# Side-chain swaps in a minibinder against a Streptomyces peptidoglycan binding-like domain

The site on this Streptomyces peptidoglycan binding-like domain-containing protein poses a mixed chemical problem. A largely helical surface of alanine, glycine and larger nonpolar residues is interspersed with arginines and asparagines, so a binder must cover greasy patches while accommodating charged and polar neighbours. All structures and outcomes here are computed, and none comes from an assay.

Target sequence: MSPGEWMPRTVIIAPANTAEREAVKTAQRALRLPETGDMDNATKAALRGVQNLFKLPVTGVLDRATAEALDRLRPPSLRE

Starting binder, 69 residues: MKKSELELLEIFQEMREEREEEPDDYYIGRLRSAIRRLFEEEGVDVTEEELEEIVEFYIHAFRALLALD

This is the structural model for those sequences.
């Protein structure tokens, strides 16, 4: 699967379908959290941390910019 | 912006200014405390194991950010 294909095309505040749940699970895996597929408080807090680090709007929701940041942080196979 | 989020921003700004590719115990400790507070403000309990993994994630994220800069 291409890295960018998991990324949401819209803002995910609460996943409403299978594709959005899978996007949330992918984000949770990158954040080292349980892959519940739910936008729970732990996931929102971790998203705020990533947004803070990348100087993005700190919203706690999974938007495209946040997903792009998480995609760059996946296991560093090419960087090691 | 919450106080814990402001502290995170300050920590990363200081590390970036010093080009600290391998943060020492001082910065790791500040990072851990700020992340713990962030989760506490959201009412989320995290185990010490989960916290350690999240801290490692942010250190990895910081290194990636330095490479992009």
């Amino acid at each position: 699967m291409s890295p960018g294909e998991w990324m949401p095309r819209t803002v995910i505040i609460a996943p409403a379908n299978t594709a959005e749940r899978e996007a949330v699970k992918t984000a949770q895996r990158a954040l080292r959290l349980p892959e519940t597929g739910d936008m729970d408080n732990a996931t929102k807090a971790a998203l705020r941390g990533v947004q803070n680090l990348f100087k993005l709007p700190v919203t706690g929701v999974l938007d495209r910019a946040t997903a792009e940041a998480l995609d760059r942080l996946r296991p560093p196979s090419l960087r090691e | 912006m919450k106080k814990s989020e402001l502290e995170l921003l300050e920590i990363f700004q200081e590390m970036r200014e010093e080009r600290e590719e391998e943060p020492d115990d001082y910065y790791i400790g500040r990072l851990r405390s700020a992340i713990r507070r962030l989760f506490e403000e959201e009412g989320v309990d995290v185990t010490e194991e989960e916290l350690e993994e999240i801290v490692e994630f942010y250190i990895h994220a910081f290194r990636a950010l330095l490479a992009l800069d």

Initially, binder helix 1 places E5 against target R48 and N52, and F12 against target L53. Helix 2 rests F39 on target A42, A45 and A46. Helix 3 lays F57, Y58, A61 and L65 across a patch that includes target L31, V50, L53, F54 and L73.

Each mutant is built on and compared with the current lead, the best design so far. Target residues are labelled as such, and all others belong to the binder.

## I to Q at position 54

Per the model, this swap moves binding upward. I54, in helix 3, only grazes target L33, whereas Q54 hydrogen-bonds to the backbone of target L31. An amide probably suits this spot because it can satisfy a backbone polar group, and the gain comes despite Y58 losing its bond to target A46. The mutant becomes the current lead.

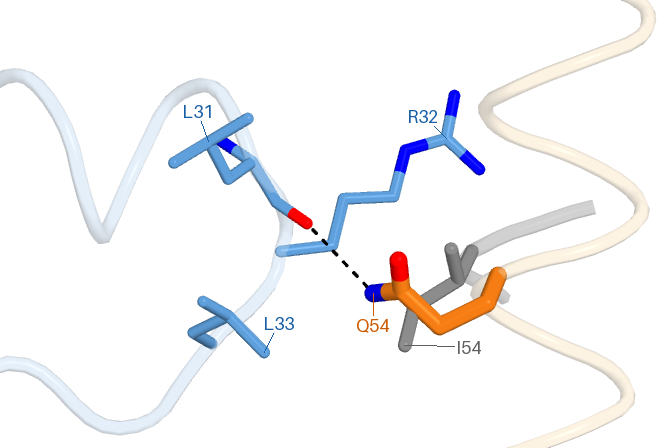
I to Q at position 54 beside target L31, R32 and L33, with the old side chain gray, the new one orange and target residues blue. Throughout, dashed lines are the polar contacts of just the one model drawn; the discussion ignores those that don't recur across predictions.

## E to R at position 53, H to D at position 60

Predicted affinity improves over the current lead. Both positions lie in helix 3 near target R32, which E53 hardly reaches and R53 packs against. D60 trades the histidine's packing and backbone bond at target L73 for a salt bridge with that same arginine. Charge pairing is a plausible cause, though neither swap is tested alone. Both are carried forward.

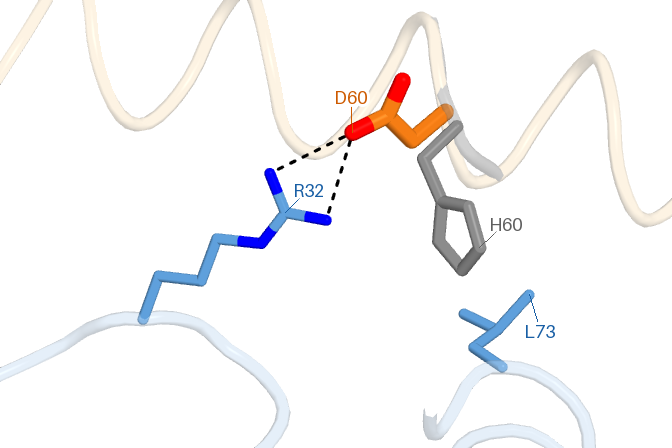
H to D at position 60, with target R32 and L73.

## L to R at position 8, Y to R at position 58, L to Y at position 68

These swaps render the modelled binder far less sticky toward the target. No reliable binding arrangement emerges, so the new contacts are unknown. L8 and L68 are marginal in the lead, but Y58 covers target G49 and V50 and bonds to the backbone of target A46. A charge on that nonpolar surface may be costly, although any of the three swaps could contribute. None is kept.

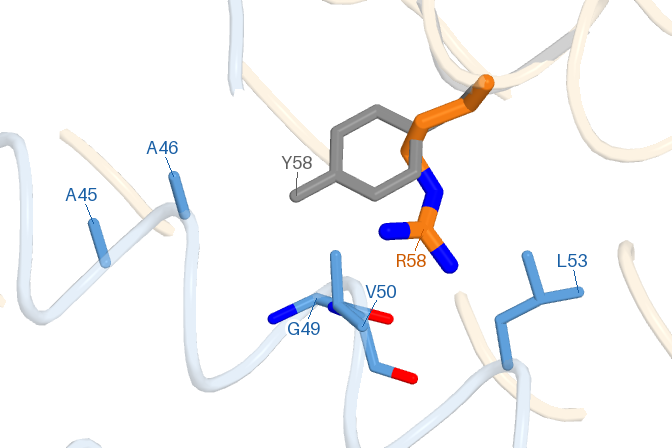
Y to R at position 58, laid onto the earlier design's pose, with target A45, A46, G49, V50 and L53.

## E to D at position 5, R to Y at position 53, F to M at position 57

In silico, this combination should lower affinity. D5 preserves the salt bridge to target R48 and the backbone bond with target N52, which points suspicion toward helix 3. There, Y53 largely withdraws from target R32, and M57 keeps target L31, R32 and V50 but misses target L73. The broad phenylalanine ring may span this patch better. The lead is unchanged.

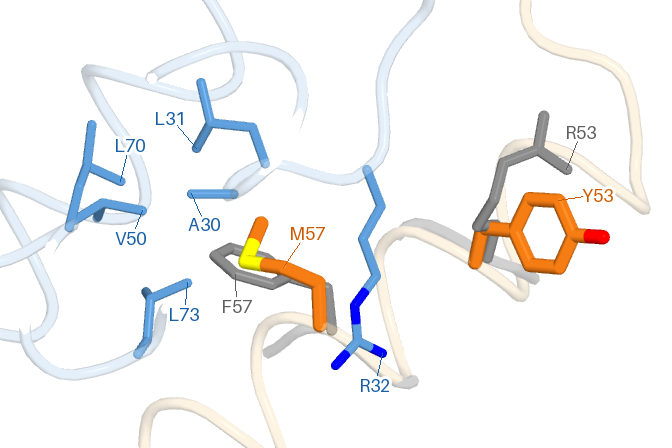
F to M at position 57 and R to Y at position 53, with target A30, L31, R32, V50, L70 and L73.

## F to L at position 12, E to H at position 56, F to S at position 62

Modelled binding moves downward with these swaps. L12 still meets target L53, S62 loses the phenylalanine's light touch on it, and position 56 stays peripheral to target R32. Removing two rings may thin the cover around the target leucine or loosen the binder's own packing. E5 also loses its bond with target N52, and the mutant is dropped.

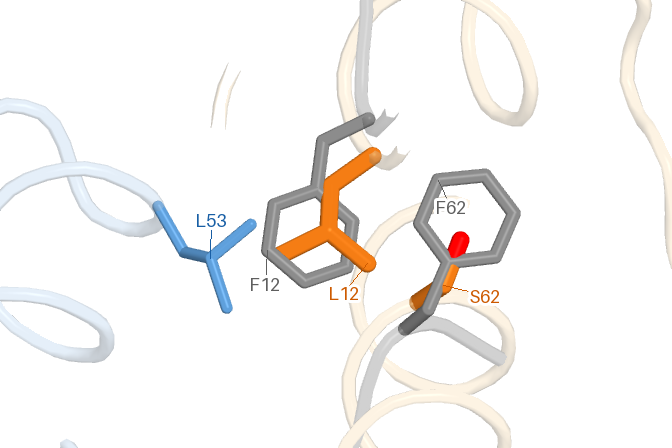
F to L at position 12 and F to S at position 62 beside target L53, with the old binder laid onto the new pose.

## L to T at position 8, F to L at position 39

The predicted affinity is a decline from the current lead. Position 8 only brushes target N52 either way. In helix 2, however, L39 makes no consistent contact where F39 covers target A42, A45 and A46, and E42 loses its salt bridge to target R48. These small alanines probably need a large partner to reach them. Neither swap is kept.

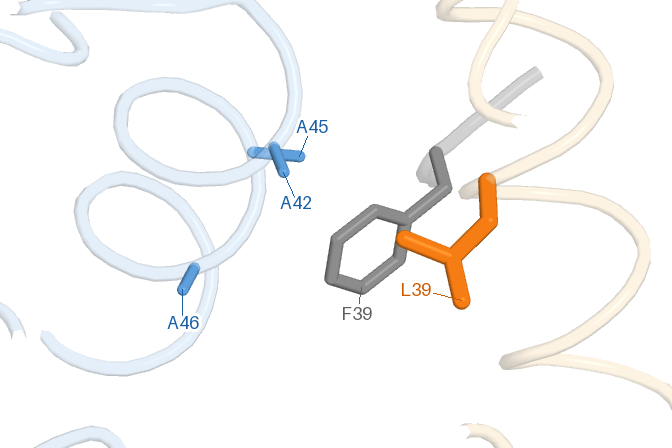
F to L at position 39, with target A42, A45 and A46.

## K to Y at position 2, Y to H at position 58, D to E at position 60

This set leaves the modelled binder about as sticky as before. Y2, near the N terminus, packs against target R48 in place of a like-charged lysine, and E60 retains the salt bridge to target R32. H58 gives up the tyrosine's backbone bond and most of its packing, only skimming target G49. Gain and loss may cancel, or position 58 may tolerate a smaller ring. The lead stands.

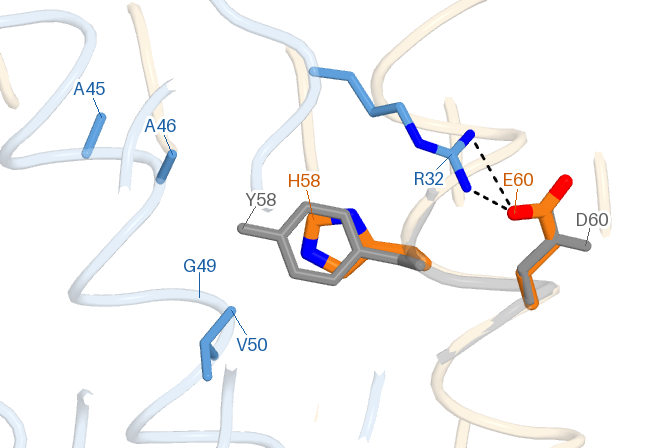
Y to H at position 58 and D to E at position 60, with target R32, A45, A46, G49 and V50.

## F to M at position 39, Y to H at position 58, F to K at position 62

In silico, these swaps should lower affinity sharply. M39 barely reaches target A45, H58 again only skims target G49, and K62 sets a charge near target L53, which F12 no longer packs against. Because H58 also occurs in the preceding neutral mutant, the other swaps, or the loss of three large rings together, seem likelier causes. All are discarded.

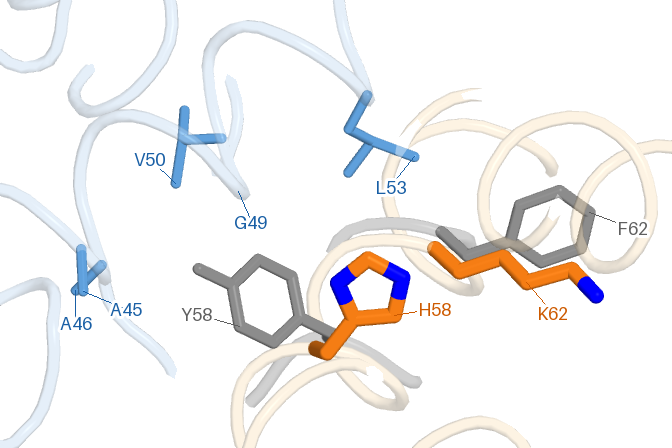
Y to H at position 58 and F to K at position 62, with target A45, A46, G49, V50 and L53.

## K to M at position 2, E to N at position 42, L to M at position 68

Per the model, binding moves upward. M2 removes a positive charge near target R48. N42, in helix 2, stays on target A45 but surrenders the salt bridge to target R48 and a backbone bond with target N41. At the end of helix 3, flexible M68 packs against target F54 and R72, where leucine only grazes the arginine. Less repulsion and added packing may outweigh the lost bonds. All three swaps enter the lead.

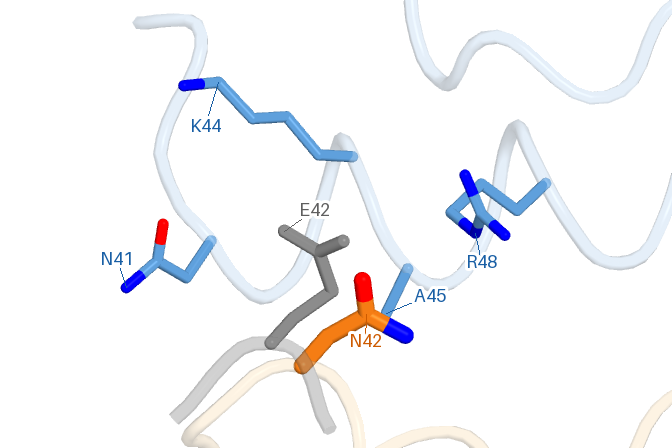
E to N at position 42, with target N41, K44, A45 and R48.

## L to S at position 8, A to Y at position 64

Computed affinity falls below that of the current lead. S8 loses a faint contact with target N52, while Y64, in helix 3, reaches target R72 as well as the L73 that alanine meets. Meanwhile M68 leaves target R72 and L9 leaves target L53. The added bulk may displace existing packing, or serine may weaken helix 1. Neither is retained.

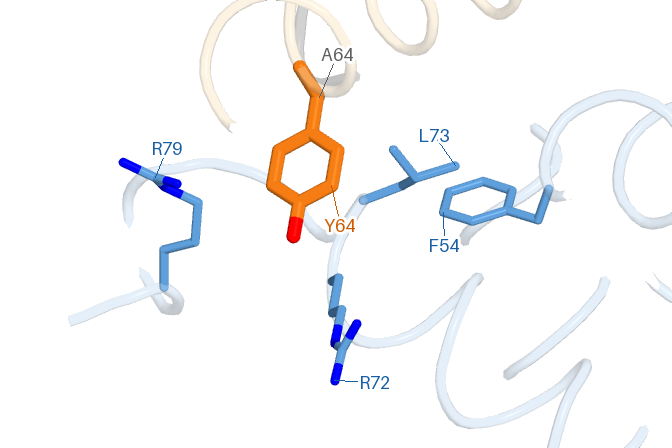
A to Y at position 64, with target F54, R72, L73 and R79.

## N to I at position 42, L to I at position 65, M to D at position 68

The swaps make the binder much less sticky in the prediction. I42 shifts from target A45 to target N41, and I65 still meets target L53 and F54. D68 gains a salt bridge to target R72 but abandons target F54, while E5 and L9 lose contacts with target N52 and L53. A carboxylate may be a poor substitute for nonpolar cover here, and two β-branched residues may strain their helices. The lead remains.

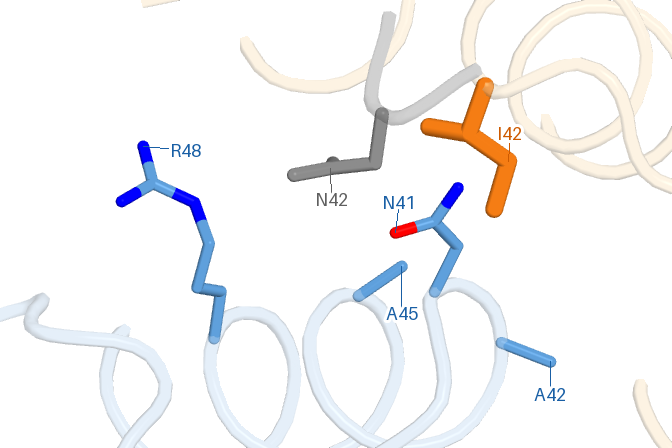
N to I at position 42, with target N41, A42, A45 and R48.

## E to D at position 5, L to K at position 9, E to R at position 56

In silico, this mutant should have higher affinity. D5 keeps both polar links to target R48 and N52. K9, also in helix 1, exchanges packing on target N52 and L53 for a backbone hydrogen bond with the asparagine, and R56 remains marginal to target R32. Y58 also bonds to the backbone of target A46. The added hydrogen bonds may help, but no swap earns sole credit. This becomes the current lead.

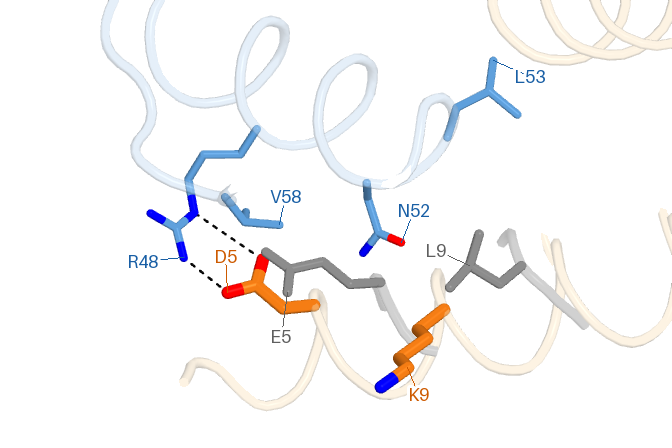
E to D at position 5 and L to K at position 9, with target R48, N52, L53 and V58.

## D to S at position 5, R to N at position 53, D to N at position 60

Predicted binding moves downward. S5 hydrogen-bonds to target N52 but forfeits the salt bridge to target R48. N53 replaces packing on target R32 with a bond to its backbone, and N60 loses both its packing and its salt bridge there. Neutral groups apparently fail to replace the charged set, although the individual costs are unresolved. The swaps are dropped.

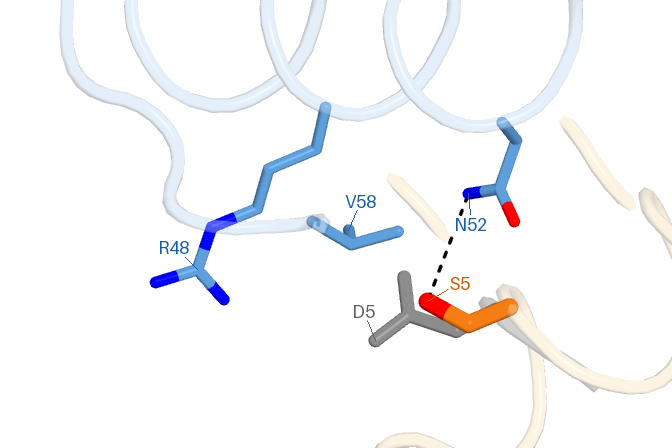
D to S at position 5, with target R48, N52 and V58.

## L to Y at position 38, R to V at position 53, L to Y at position 65

Modelled affinity declines steeply from the current lead. L38 simply rests on target A45, while Y38 adds hydrogen bonds to target A45, R48 and G49. Yet neighbouring F39 loses target A42 and A46, Y65 keeps target F54 but loses target L53, and K9 loses its bond with target N52. V53 still meets target R32. The bulky tyrosines may pry established contacts apart, and the mutant is set aside.

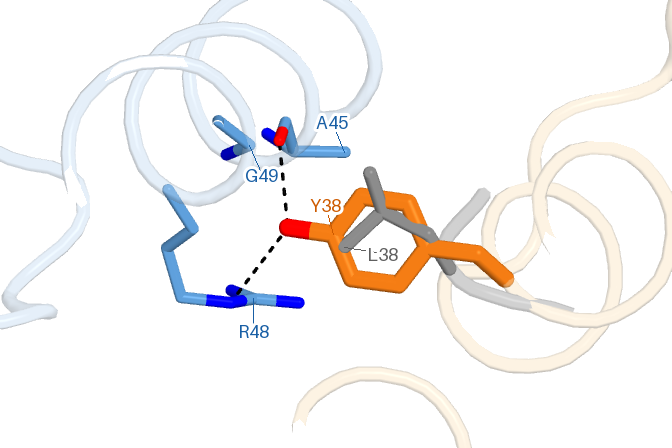
L to Y at position 38, with target A45, R48 and G49.

## D to E at position 5

This swap leaves the modelled binder no more or less sticky. E5 keeps the backbone bond with target N52 and reaches target V58, but lacks the salt bridge to target R48. N42 picks up a hydrogen bond to that arginine, while K9 loses its bond with target N52. Either acid evidently serves, and this salt bridge appears replaceable. D5 stays in the lead.

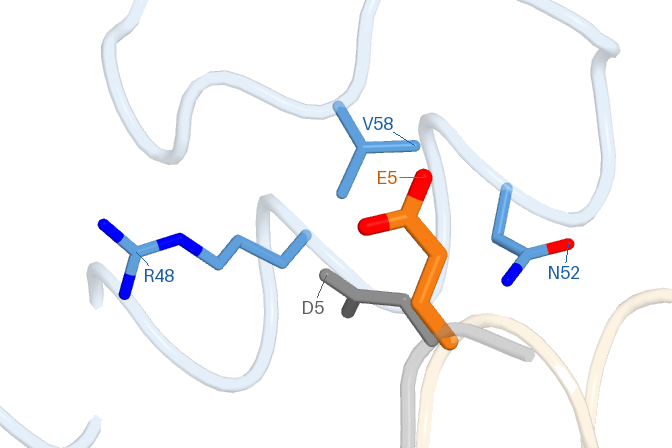
D to E at position 5, with target R48, N52 and V58.

## L to F at position 8, A to R at position 64

In silico, the pair should reduce affinity. F8 packs against target G49 and N52, which leucine only brushes. R64 bonds to the backbone of target L73 and R74 and packs against target L73 and P75, far beyond alanine's light touch. These added contacts do not explain the decline. Neither swap is adopted.

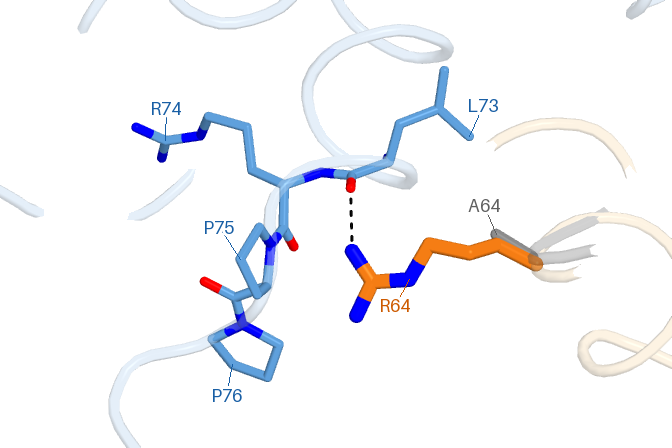
A to R at position 64, with target L73, R74, P75 and P76.

## The final design and what the predictions favor

The best design is the lead obtained with D5, K9 and R56, which also carries M2, N42, R53, Q54, D60 and M68. It is predicted to bind far better than the start, with a confidently modelled interface.

Final binder: MMKSDLELKEIFQEMREEREEEPDDYYIGRLRSAIRRLFEENGVDVTEEELERQVRFYIDAFRALLAMD

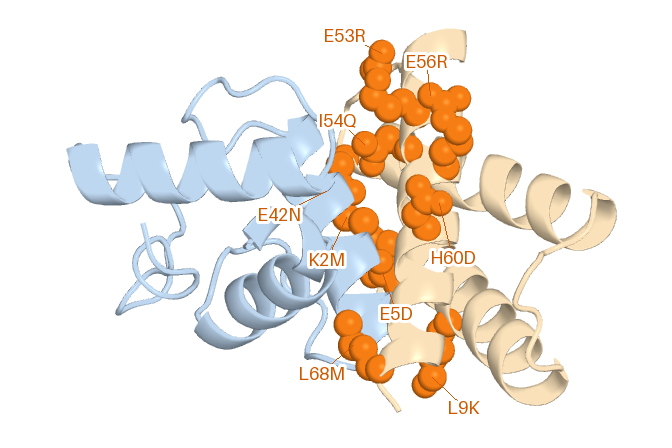
The whole final complex, with the target pale blue, the binder pale orange and side chains that differ from the start as orange spheres.

The predictions favor an aromatic and aliphatic centre: F39 over the target's alanines, F57 across target L31, V50 and L73, and F12, F62 and L65 around target L53. Tyrosine suits position 58 over target G49 and V50, though histidine is tolerated in one combination. Methionine at 68 extends the cover to target F54.

At the edges, they favor an amide at 54 for the backbone of target L31, an acid at 60 with R53 alongside target R32, and either acid at 5 with K9 near target N52. A neutral residue at 2 avoids like charge beside target R48.

Most of these preferences are inferred from grouped swaps. With that caution, the predictions argue against shrinking the central phenylalanines, placing charge at 58, 62 or 68, replacing L8, and adding bulk at 38, 64 or 65, even where it creates new contacts.